Q: The target is an alpha-crystallin B chain-like protein from Dipnotetrapodomorpha: MKLDKDKFSVLLDVKHFSPEELNVKVVGDYIEVHAKHEERPDEHGYISREFHRRYMVPKGIDPAALTSALSPEGVLSITAPTKAPQVERSIPISRQEKPAVTGK

The starting antibody Fv, with heavy (HC) and light (LC) chains each numbered sequentially, is: VH: EVQLVQSGAEVKKPGASVKVSCKASGYTFTGYDISWVRQAPGQRLEWMGYIDKGGRSTKYNEKFTGRVTITRDTSASTAYMELSSLRSEDTAVYYCARDLKRGIISLLGVFDYWGQGTLVTVSS VL: DIQMTQSPSSLSASVGDRVTITCRASQDISNNLNWYQQKPGKAPKLLLYYADFLASGVPSRFSGSGSGTDYTLTISSLQPEDFATYFCQQFYSFPLTFGGGTKVEIK

The predicted pose of the binder on its target:
Amino acid sequence: MKLDKDKFSVLLDVKHFSPEELNVKVVGDYIEVHAKHEERPDEHGYISREFHRRYMVPKGIDPAALTSALSPEGVLSITAPTKAPQVERSIPISRQEKPAVTGK
Amino acid sequence: EVQLVQSGAEVKKPGASVKVSCKASGYTFTGYDISWVRQAPGQRLEWMGYIDKGGRSTKYNEKFTGRVTITRDTSASTAYMELSSLRSEDTAVYYCARDLKRGIISLLGVFDYWGQGTLVTVSS
Amino acid sequence: DIQMTQSPSSLSASVGDRVTITCRASQDISNNLNWYQQKPGKAPKLLLYYADFLASGVPSRFSGSGSGTDYTLTISSLQPEDFATYFCQQFYSFPLTFGGGTKVEIK
């Protein structure tokens, strides 16, 4: 997990898993990664693998701005910008507005 | 485009069970979690539980634990919610909804598409 | 369970009015809050998520603000199609919980 001046990133070696075997979720302030594959042969016999990982998203990182990619080499990258994020947001009103109606 | 089409309205007696279906189209069904939410007449929405995209993990609102079962059938692109031991308080519209995704990341609890709803009436 | 309290429960307004609806959580939910619009006999429609992100296809007259426990939905200029009930919903922790709704009626 890296936090640079311009971005937050997580790199995770998941070379033993296909994309279908990966579950990546944002829950509260955490990124949850669950990977599991069933028993299959390797050069020594048979193997199954499972792991769970939770990464705390640092303050100042918007979880809704997280993006992900899986490289051909089997590296899962999860990234977000650290400054002035330009994600789809409601635009603050910068010019005069009518007074709001606040019913009772 | 993206659609979640639910089974038709049901009338049940107290003590019976109901199973509502939610057929997905216009997107890759196996890539998304599905939640079930109900709304009794004039009441707020009430989350019942969800099933993950792989069908291996479920989570239920404690209020319904023991009576609700959520399943999915990938070959039919369909999710199901079964509620047992029905009582009059279970009269409601039942909705399926999917979680919003950004890339491979699911935003659990953000529902971007909903089924049309299934009215279940429980009366003697 | 996190309780979600909306106010007002209803309001009457005219086309063109600026409308503000509030939602209070019983604990800090760290902007893990969504807003939905629901018309009679219809399923909810996602308007905003993570407090202030506009959902796809939603007009820019809808905006969200707030943090911690207090959140606000604003409609800058009410349109005829905006007469509906609006719900907030937290997704910070399970069980997911919804507010009681605010019915916006035409005057």

A: Every structure and outcome here comes from prediction, and no binding has been measured.

Q: The first trial is HC I105L + LC L54Y. In CDR-H3, I105 rests against target V24, L66, T67 and S68, while L54 in CDR-L2 only grazes target E88, R89 and S90. What happens?

A: The rank is about the same, so the starting design stays. L105 contacts target V24, K25, V26 and L66 and makes a backbone hydrogen bond to S68. Y54 lies along target E88 to S90, pairing backbones with E88. These contacts bring no net benefit.

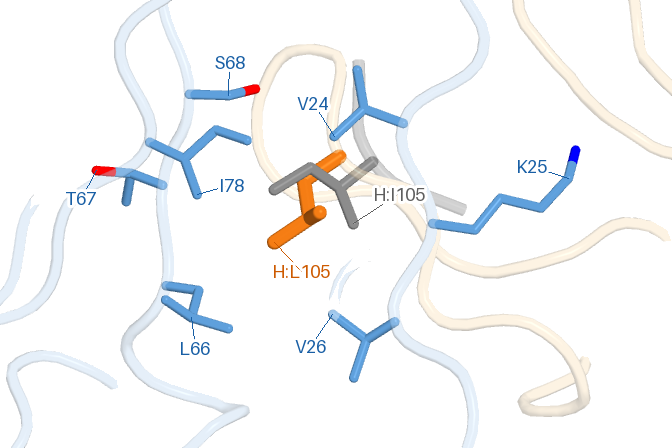
HC I105L near target V24, V26, L66 and S68, with the old side chain gray, the new one orange and target residues blue. Dashes in these pictures mark polar contacts in a single prediction; the discussion ignores those that don't recur across predictions.

Q: What about HC S106T? This CDR-H3 serine forms backbone-to-backbone hydrogen bonds with target V24 and V26.

A: It ranks far higher and becomes the best design so far. T106 keeps the pairing and adds contact with target K25, while LC F53 loses target D62 and V87. Threonine's branched side chain favors an extended backbone, which probably suits pairing with a target strand.

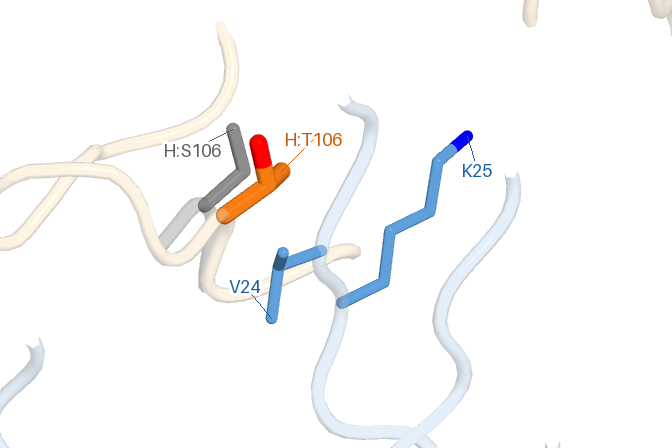
HC S106T beside target V24 and K25.

Q: Next is HC R102A + LC D52Y. R102 in CDR-H3 hydrogen-bonds to the backbone of target A64, and D52 in CDR-L2 has a salt bridge with target R89.

A: The pair is predicted to destabilize the complex and is dropped. A102 only brushes target A64 and L66, and Y52 finds no lasting partner. Either lost polar interaction could be responsible.

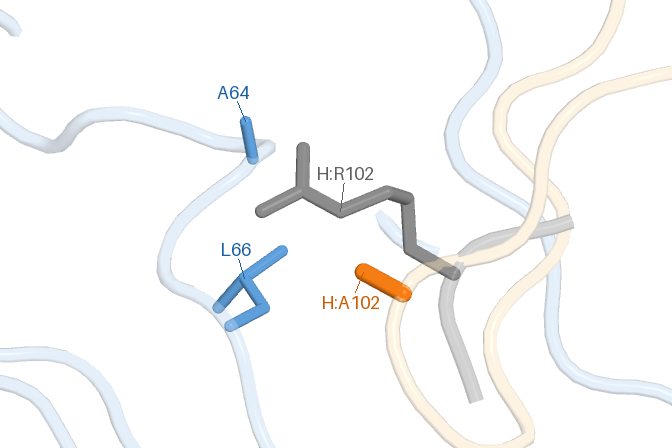
HC R102A with target A64 and L66.

Q: How does HC L107I + LC F53T fare? L107 in CDR-H3 touches target V26, and F53 in CDR-L2 touches target A64.

A: This ranks higher, and both changes are carried forward. Each new residue keeps its predecessor's partner. Nearby, HC L108 gains backbone pairing with target V26, HC I105 trades target L66 for I78, and HC I104 loses its side-chain contact with target S68. Another branched residue may help CDR-H3 lie as a strand, but neither change can be credited alone.

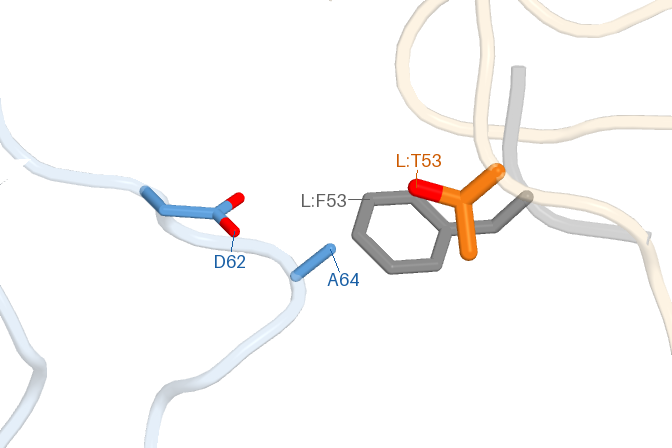
LC F53T near target D62 and A64.

Q: And LC Y50E? This CDR-L2 tyrosine lies against target P63 and A64.

A: A large destabilization is predicted, so the tyrosine stays. E50 keeps target A64 but loses P63, and HC I104 loses its backbone hydrogen bond to target S68. An aromatic ring probably covers this nonpolar proline and alanine much better than a carboxylate, which prefers water.

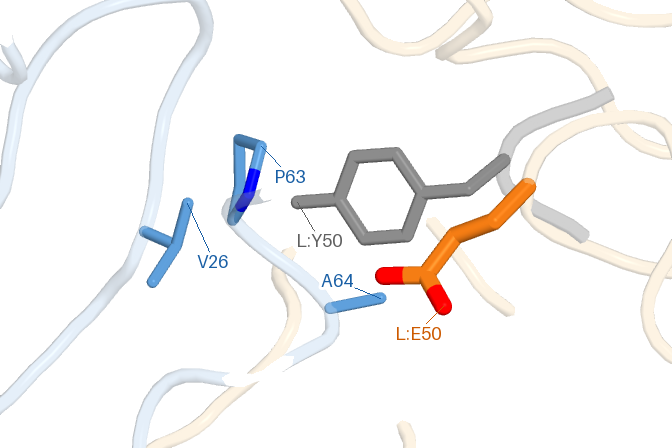
LC Y50E with target V26, P63 and A64.

Q: What does HC T106P do? The threonine pairs with the backbone of target V24 and V26 and touches K25.

A: It ranks far lower and is discarded. The prediction cannot place this binder with confidence, so there are no contacts to read. Proline lacks a backbone NH and restricts the chain's shape, which likely disrupts the strand pairing that serine and threonine both allow.

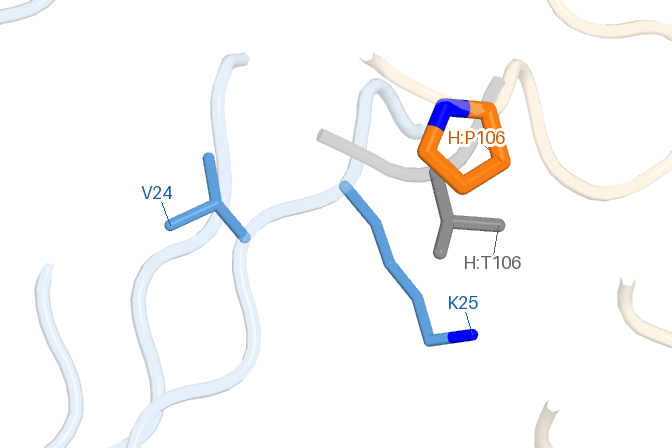
HC T106P beside target V24 and K25.

Q: Then comes HC R102K, where the arginine now hydrogen-bonds to the backbone of target A64 and L66.

A: The rank hardly moves, and the best design so far stands. K102 keeps the bond to target A64 but not to L66, suggesting that arginine's extra hydrogen bonding matters little.

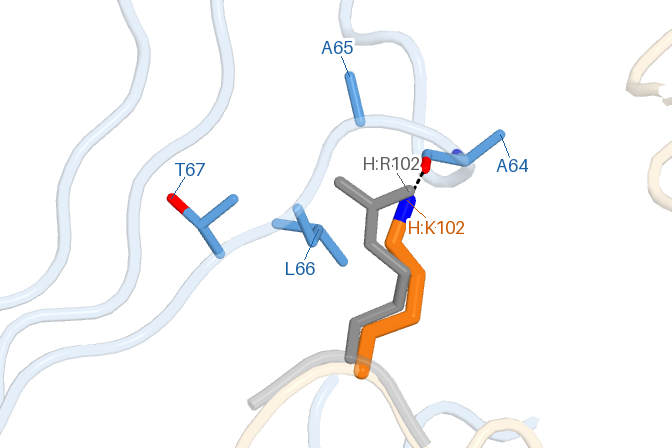
HC R102K alongside target A64 to T67.

Q: What of LC N32K? This CDR-L1 asparagine has only glancing contact with target G28.

A: The design ranks lower, so the change is left out. K32 presses against target G28 and forms a salt bridge with D29, while LC P8 and R18 lose contacts with target G103 and K98. The contacts do not clearly explain the drop, but a new salt bridge is evidently no guarantee of a higher rank.

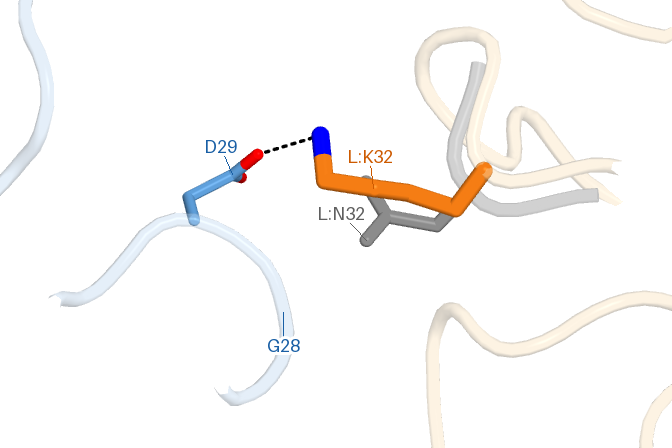
LC N32K near target G28 and D29.

Q: Consider HC L108F + LC Y50K. L108 in CDR-H3 touches target K25 and V27 and pairs backbones with V26, while Y50 covers target P63 and A64.

A: Together they are predicted to destabilize the complex greatly, and neither is kept. F108 retains the pairing and target V27 but loses K25. K50 touches target P63 and bridges to D29, but gives up A64. LC Y92 also loses target G28. As with Y50E, removing the ring may be costly, though F108 could share the blame.

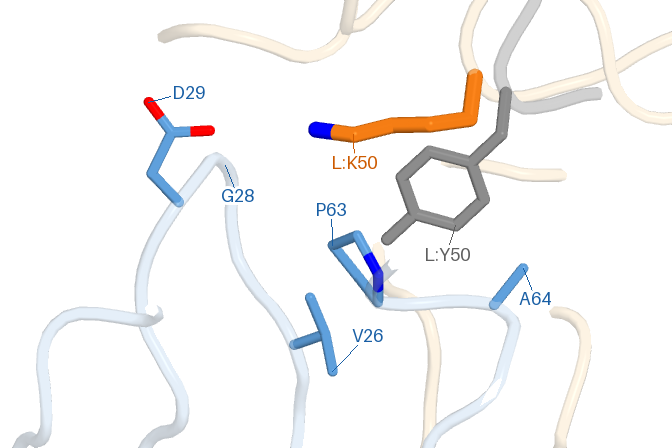
LC Y50K with target D29, P63 and A64.

Q: How about HC L108I alone, at that same leucine beside target K25, V26 and V27?

A: It ranks lower, and leucine remains. I108 keeps the same partners, but its neighbors shift: HC I107 loses target V26, HC I105 trades target I78 for L66, and HC I104 regains target S68. Branching close to the backbone may fit poorly here and unsettle the loop.

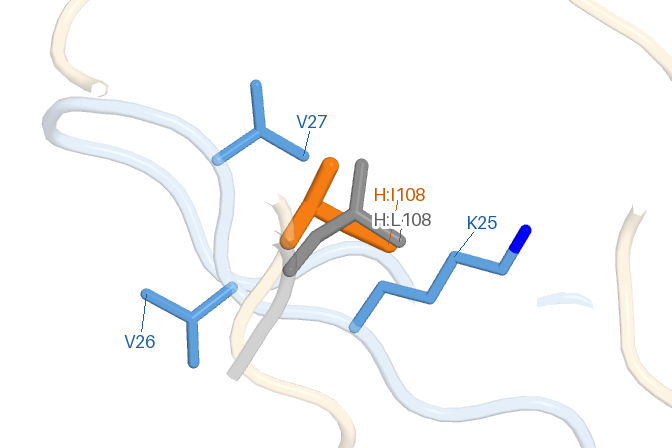
HC L108I against target K25, V26 and V27.

Q: Next is HC R102L + LC Y92R. R102 bonds to the backbone of target A64 and L66. Y92 in CDR-L3 touches target G28 and D29 and hydrogen-bonds to D29.

A: The pair is predicted to stabilize the complex, and both changes join the best design so far. L102 rests against target A64, R92 forms a salt bridge with target D29, and HC I104 regains target S68. Nonpolar contact may compensate for the lost hydrogen bonds, and arginine suits an acidic partner, but their separate contributions are unknown.

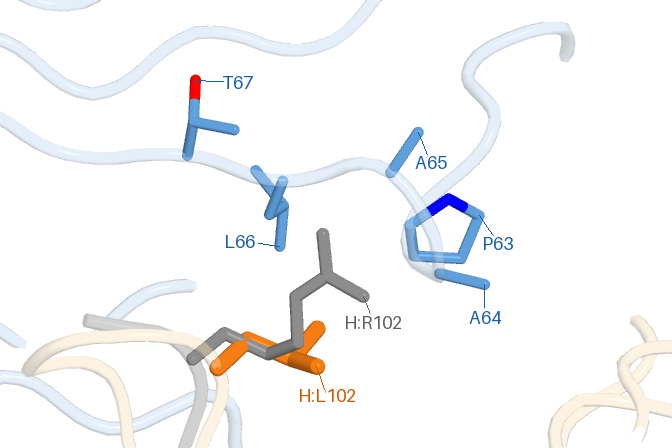
HC R102L alongside target P63 to T67.

Q: What about HC D33A + HC D52E? D33 in CDR-H1 has a salt bridge with target K25, and D52 in CDR-H2 just skims target N23 and K25.

A: This ranks lower and is set aside. A33 has no persistent contact, while E52 takes over the bridge to target K25 and hydrogen-bonds to N23. The longer, more flexible glutamate may be a poor substitute for an aspartate already in position, although the changes are not separated.

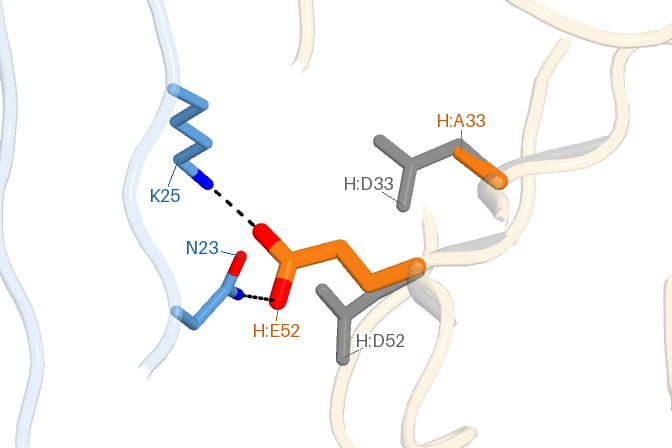
HC D33A + HC D52E near target N23 and K25, with the old binder laid onto the new pose.

Q: And LC F91M? This CDR-L3 phenylalanine scarcely reaches target G28.

A: The rank is essentially unchanged, so phenylalanine stays. M91 is just as marginal, and added contacts of HC I105 with target L66 and LC N32 with target G28 bring no gain. The position probably contributes little directly.

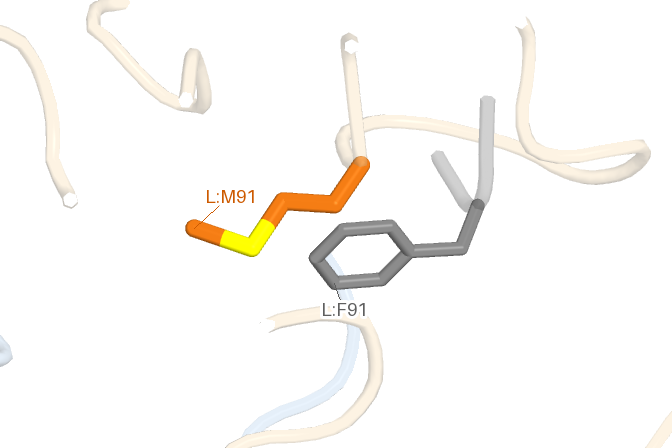
LC F91M, with no target residue close enough to be drawn.

Q: How does HC I104Y + HC I107V do? Both sit in CDR-H3, I104 against target S68 and I107 against target V26.

A: The prediction is a destabilized complex, and both isoleucines remain. Y104 only grazes target V24 and S68, and V107 nearly loses target V26, although HC I105 gains target K25 and L66. The ring may fit awkwardly, valine may be too short, or both.

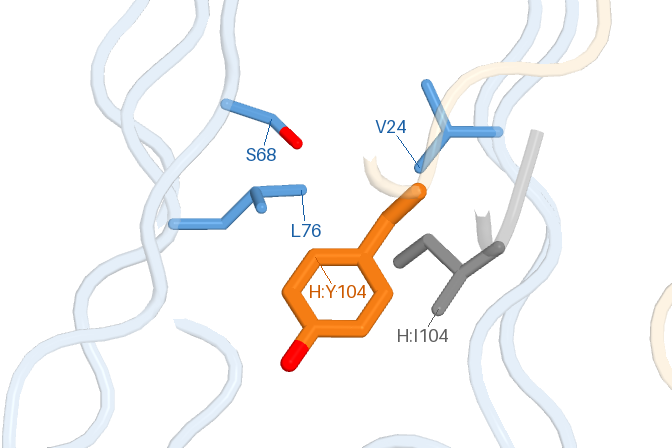
HC I104Y near target V24, S68 and L76.

Q: What about HC I104Y + LC F94V? I104 touches target S68, and F94 in CDR-L3 touches target V27.

A: This too ranks lower and is not adopted. Y104 again makes only faint contact, and V94 no longer holds target V27. Extra contacts from HC I105 and L108 do not compensate. Tyrosine at HC 104 is common to both lower-ranked pairs and so is suspect, but each also shrinks another contacting side chain.

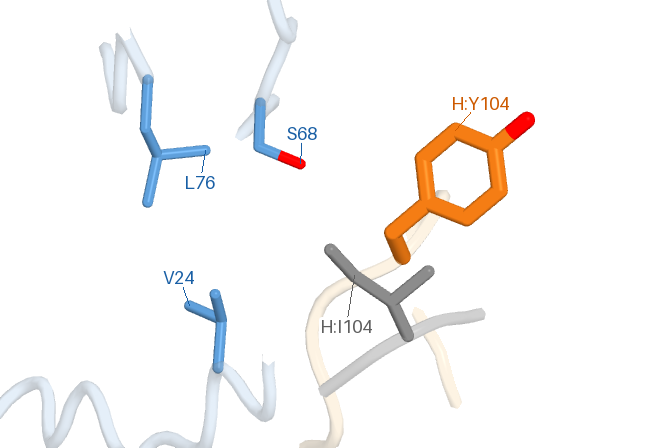
HC I104Y in this pairing, with target V24, S68 and L76.

Q: Then there is LC S30R + LC N32Q in CDR-L1. S30 lightly brushes target D29 and K59, and N32 does the same with target G28 and D29.

A: Predicted stability is about level, so neither is taken up. R30 bridges to target D29, touches K59 and hydrogen-bonds to the backbone of V57. Q32 touches target G28 and hydrogen-bonds to D29. These bonds may merely replace bonds to water, and LC R92 already offers target D29 a positive charge.

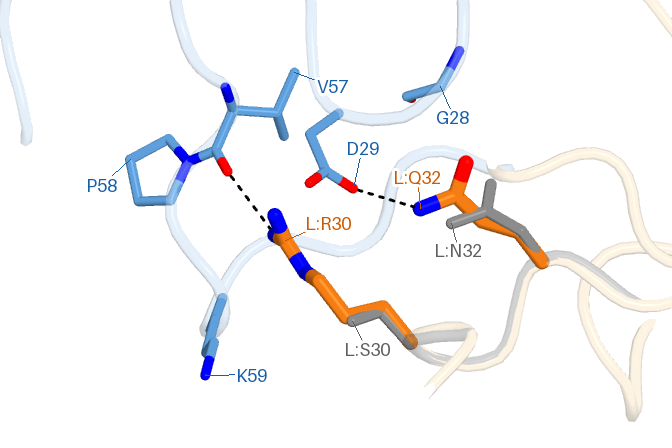
LC S30R + LC N32Q near target G28, D29, V57 and K59, with the old binder laid onto the new pose.

Q: What does LC N32H do, given that asparagine's faint contact with target G28 and D29?

A: It ranks about the same, and asparagine stays. H32 lies against target G28 and hydrogen-bonds to its backbone. As with the lysine and glutamine, closer contact here brings no gain, for reasons the contacts leave unclear.

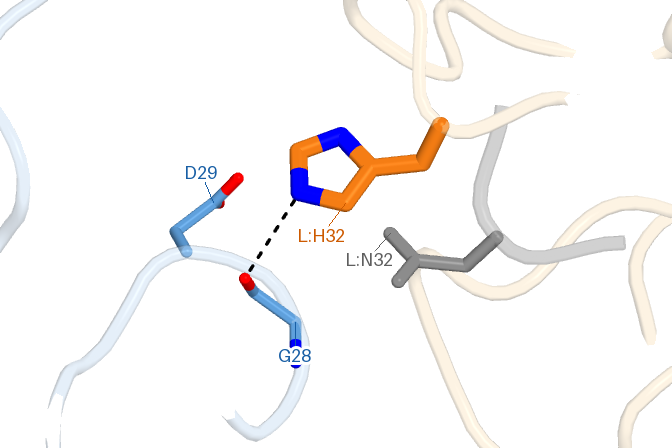
LC N32H beside target G28 and D29.

Q: Which design is best overall?

A: The one carrying HC R102L + HC S106T + HC L107I + LC F53T + LC Y92R. It ranks far higher than the start, and its interface is predicted with confidence.

Its sequence is: VH: EVQLVQSGAEVKKPGASVKVSCKASGYTFTGYDISWVRQAPGQRLEWMGYIDKGGRSTKYNEKFTGRVTITRDTSASTAYMELSSLRSEDTAVYYCARDLKLGIITILGVFDYWGQGTLVTVSS VL: DIQMTQSPSSLSASVGDRVTITCRASQDISNNLNWYQQKPGKAPKLLLYYADTLASGVPSRFSGSGSGTDYTLTISSLQPEDFATYFCQQFRSFPLTFGGGTKVEIK

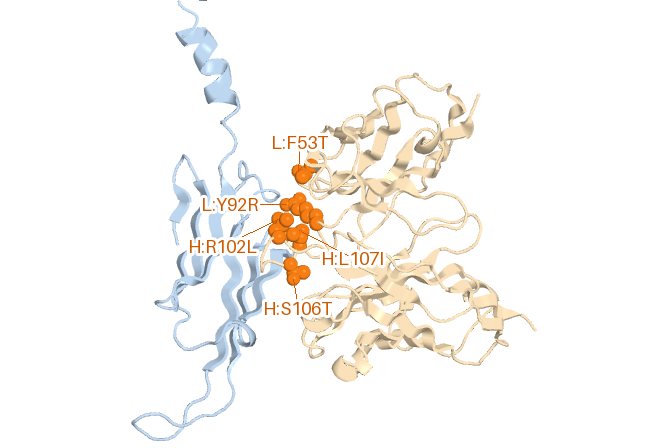
The whole final complex, with the target pale blue, the binder pale orange and side chains that differ from the start as orange spheres.

Q: What does this target want from a binder?

A: The predictions favor a CDR-H3 that pairs with the target strand at V24 to V26, through the backbones of HC 106 and 108. Threonine at HC 106 is the clearest single gain. Around it they favor aliphatic side chains: HC I104 and I105 toward target S68 and V24, HC I107 against target V26, and leucine at HC 108.

They also favor keeping LC Y50 over target P63 and A64, with HC L102, LC Y49 and LC T53 around that alanine, and LC F94 against target V27. Complementary charges complete the modelled interface: HC D33 with target K25, LC R92 with target D29 and LC D28 with target K59. Several of these preferences rest only on paired changes or modelled contacts.

The predictions argue against proline at HC 106, a charge in place of LC Y50, isoleucine at HC 108 and lysine at LC 32. Less certainly, they disfavor tyrosine at HC 104 and shrinking HC D33, HC I107 or LC F94. Extra polar contacts from CDR-L1 to target G28 and D29 earn no predicted benefit.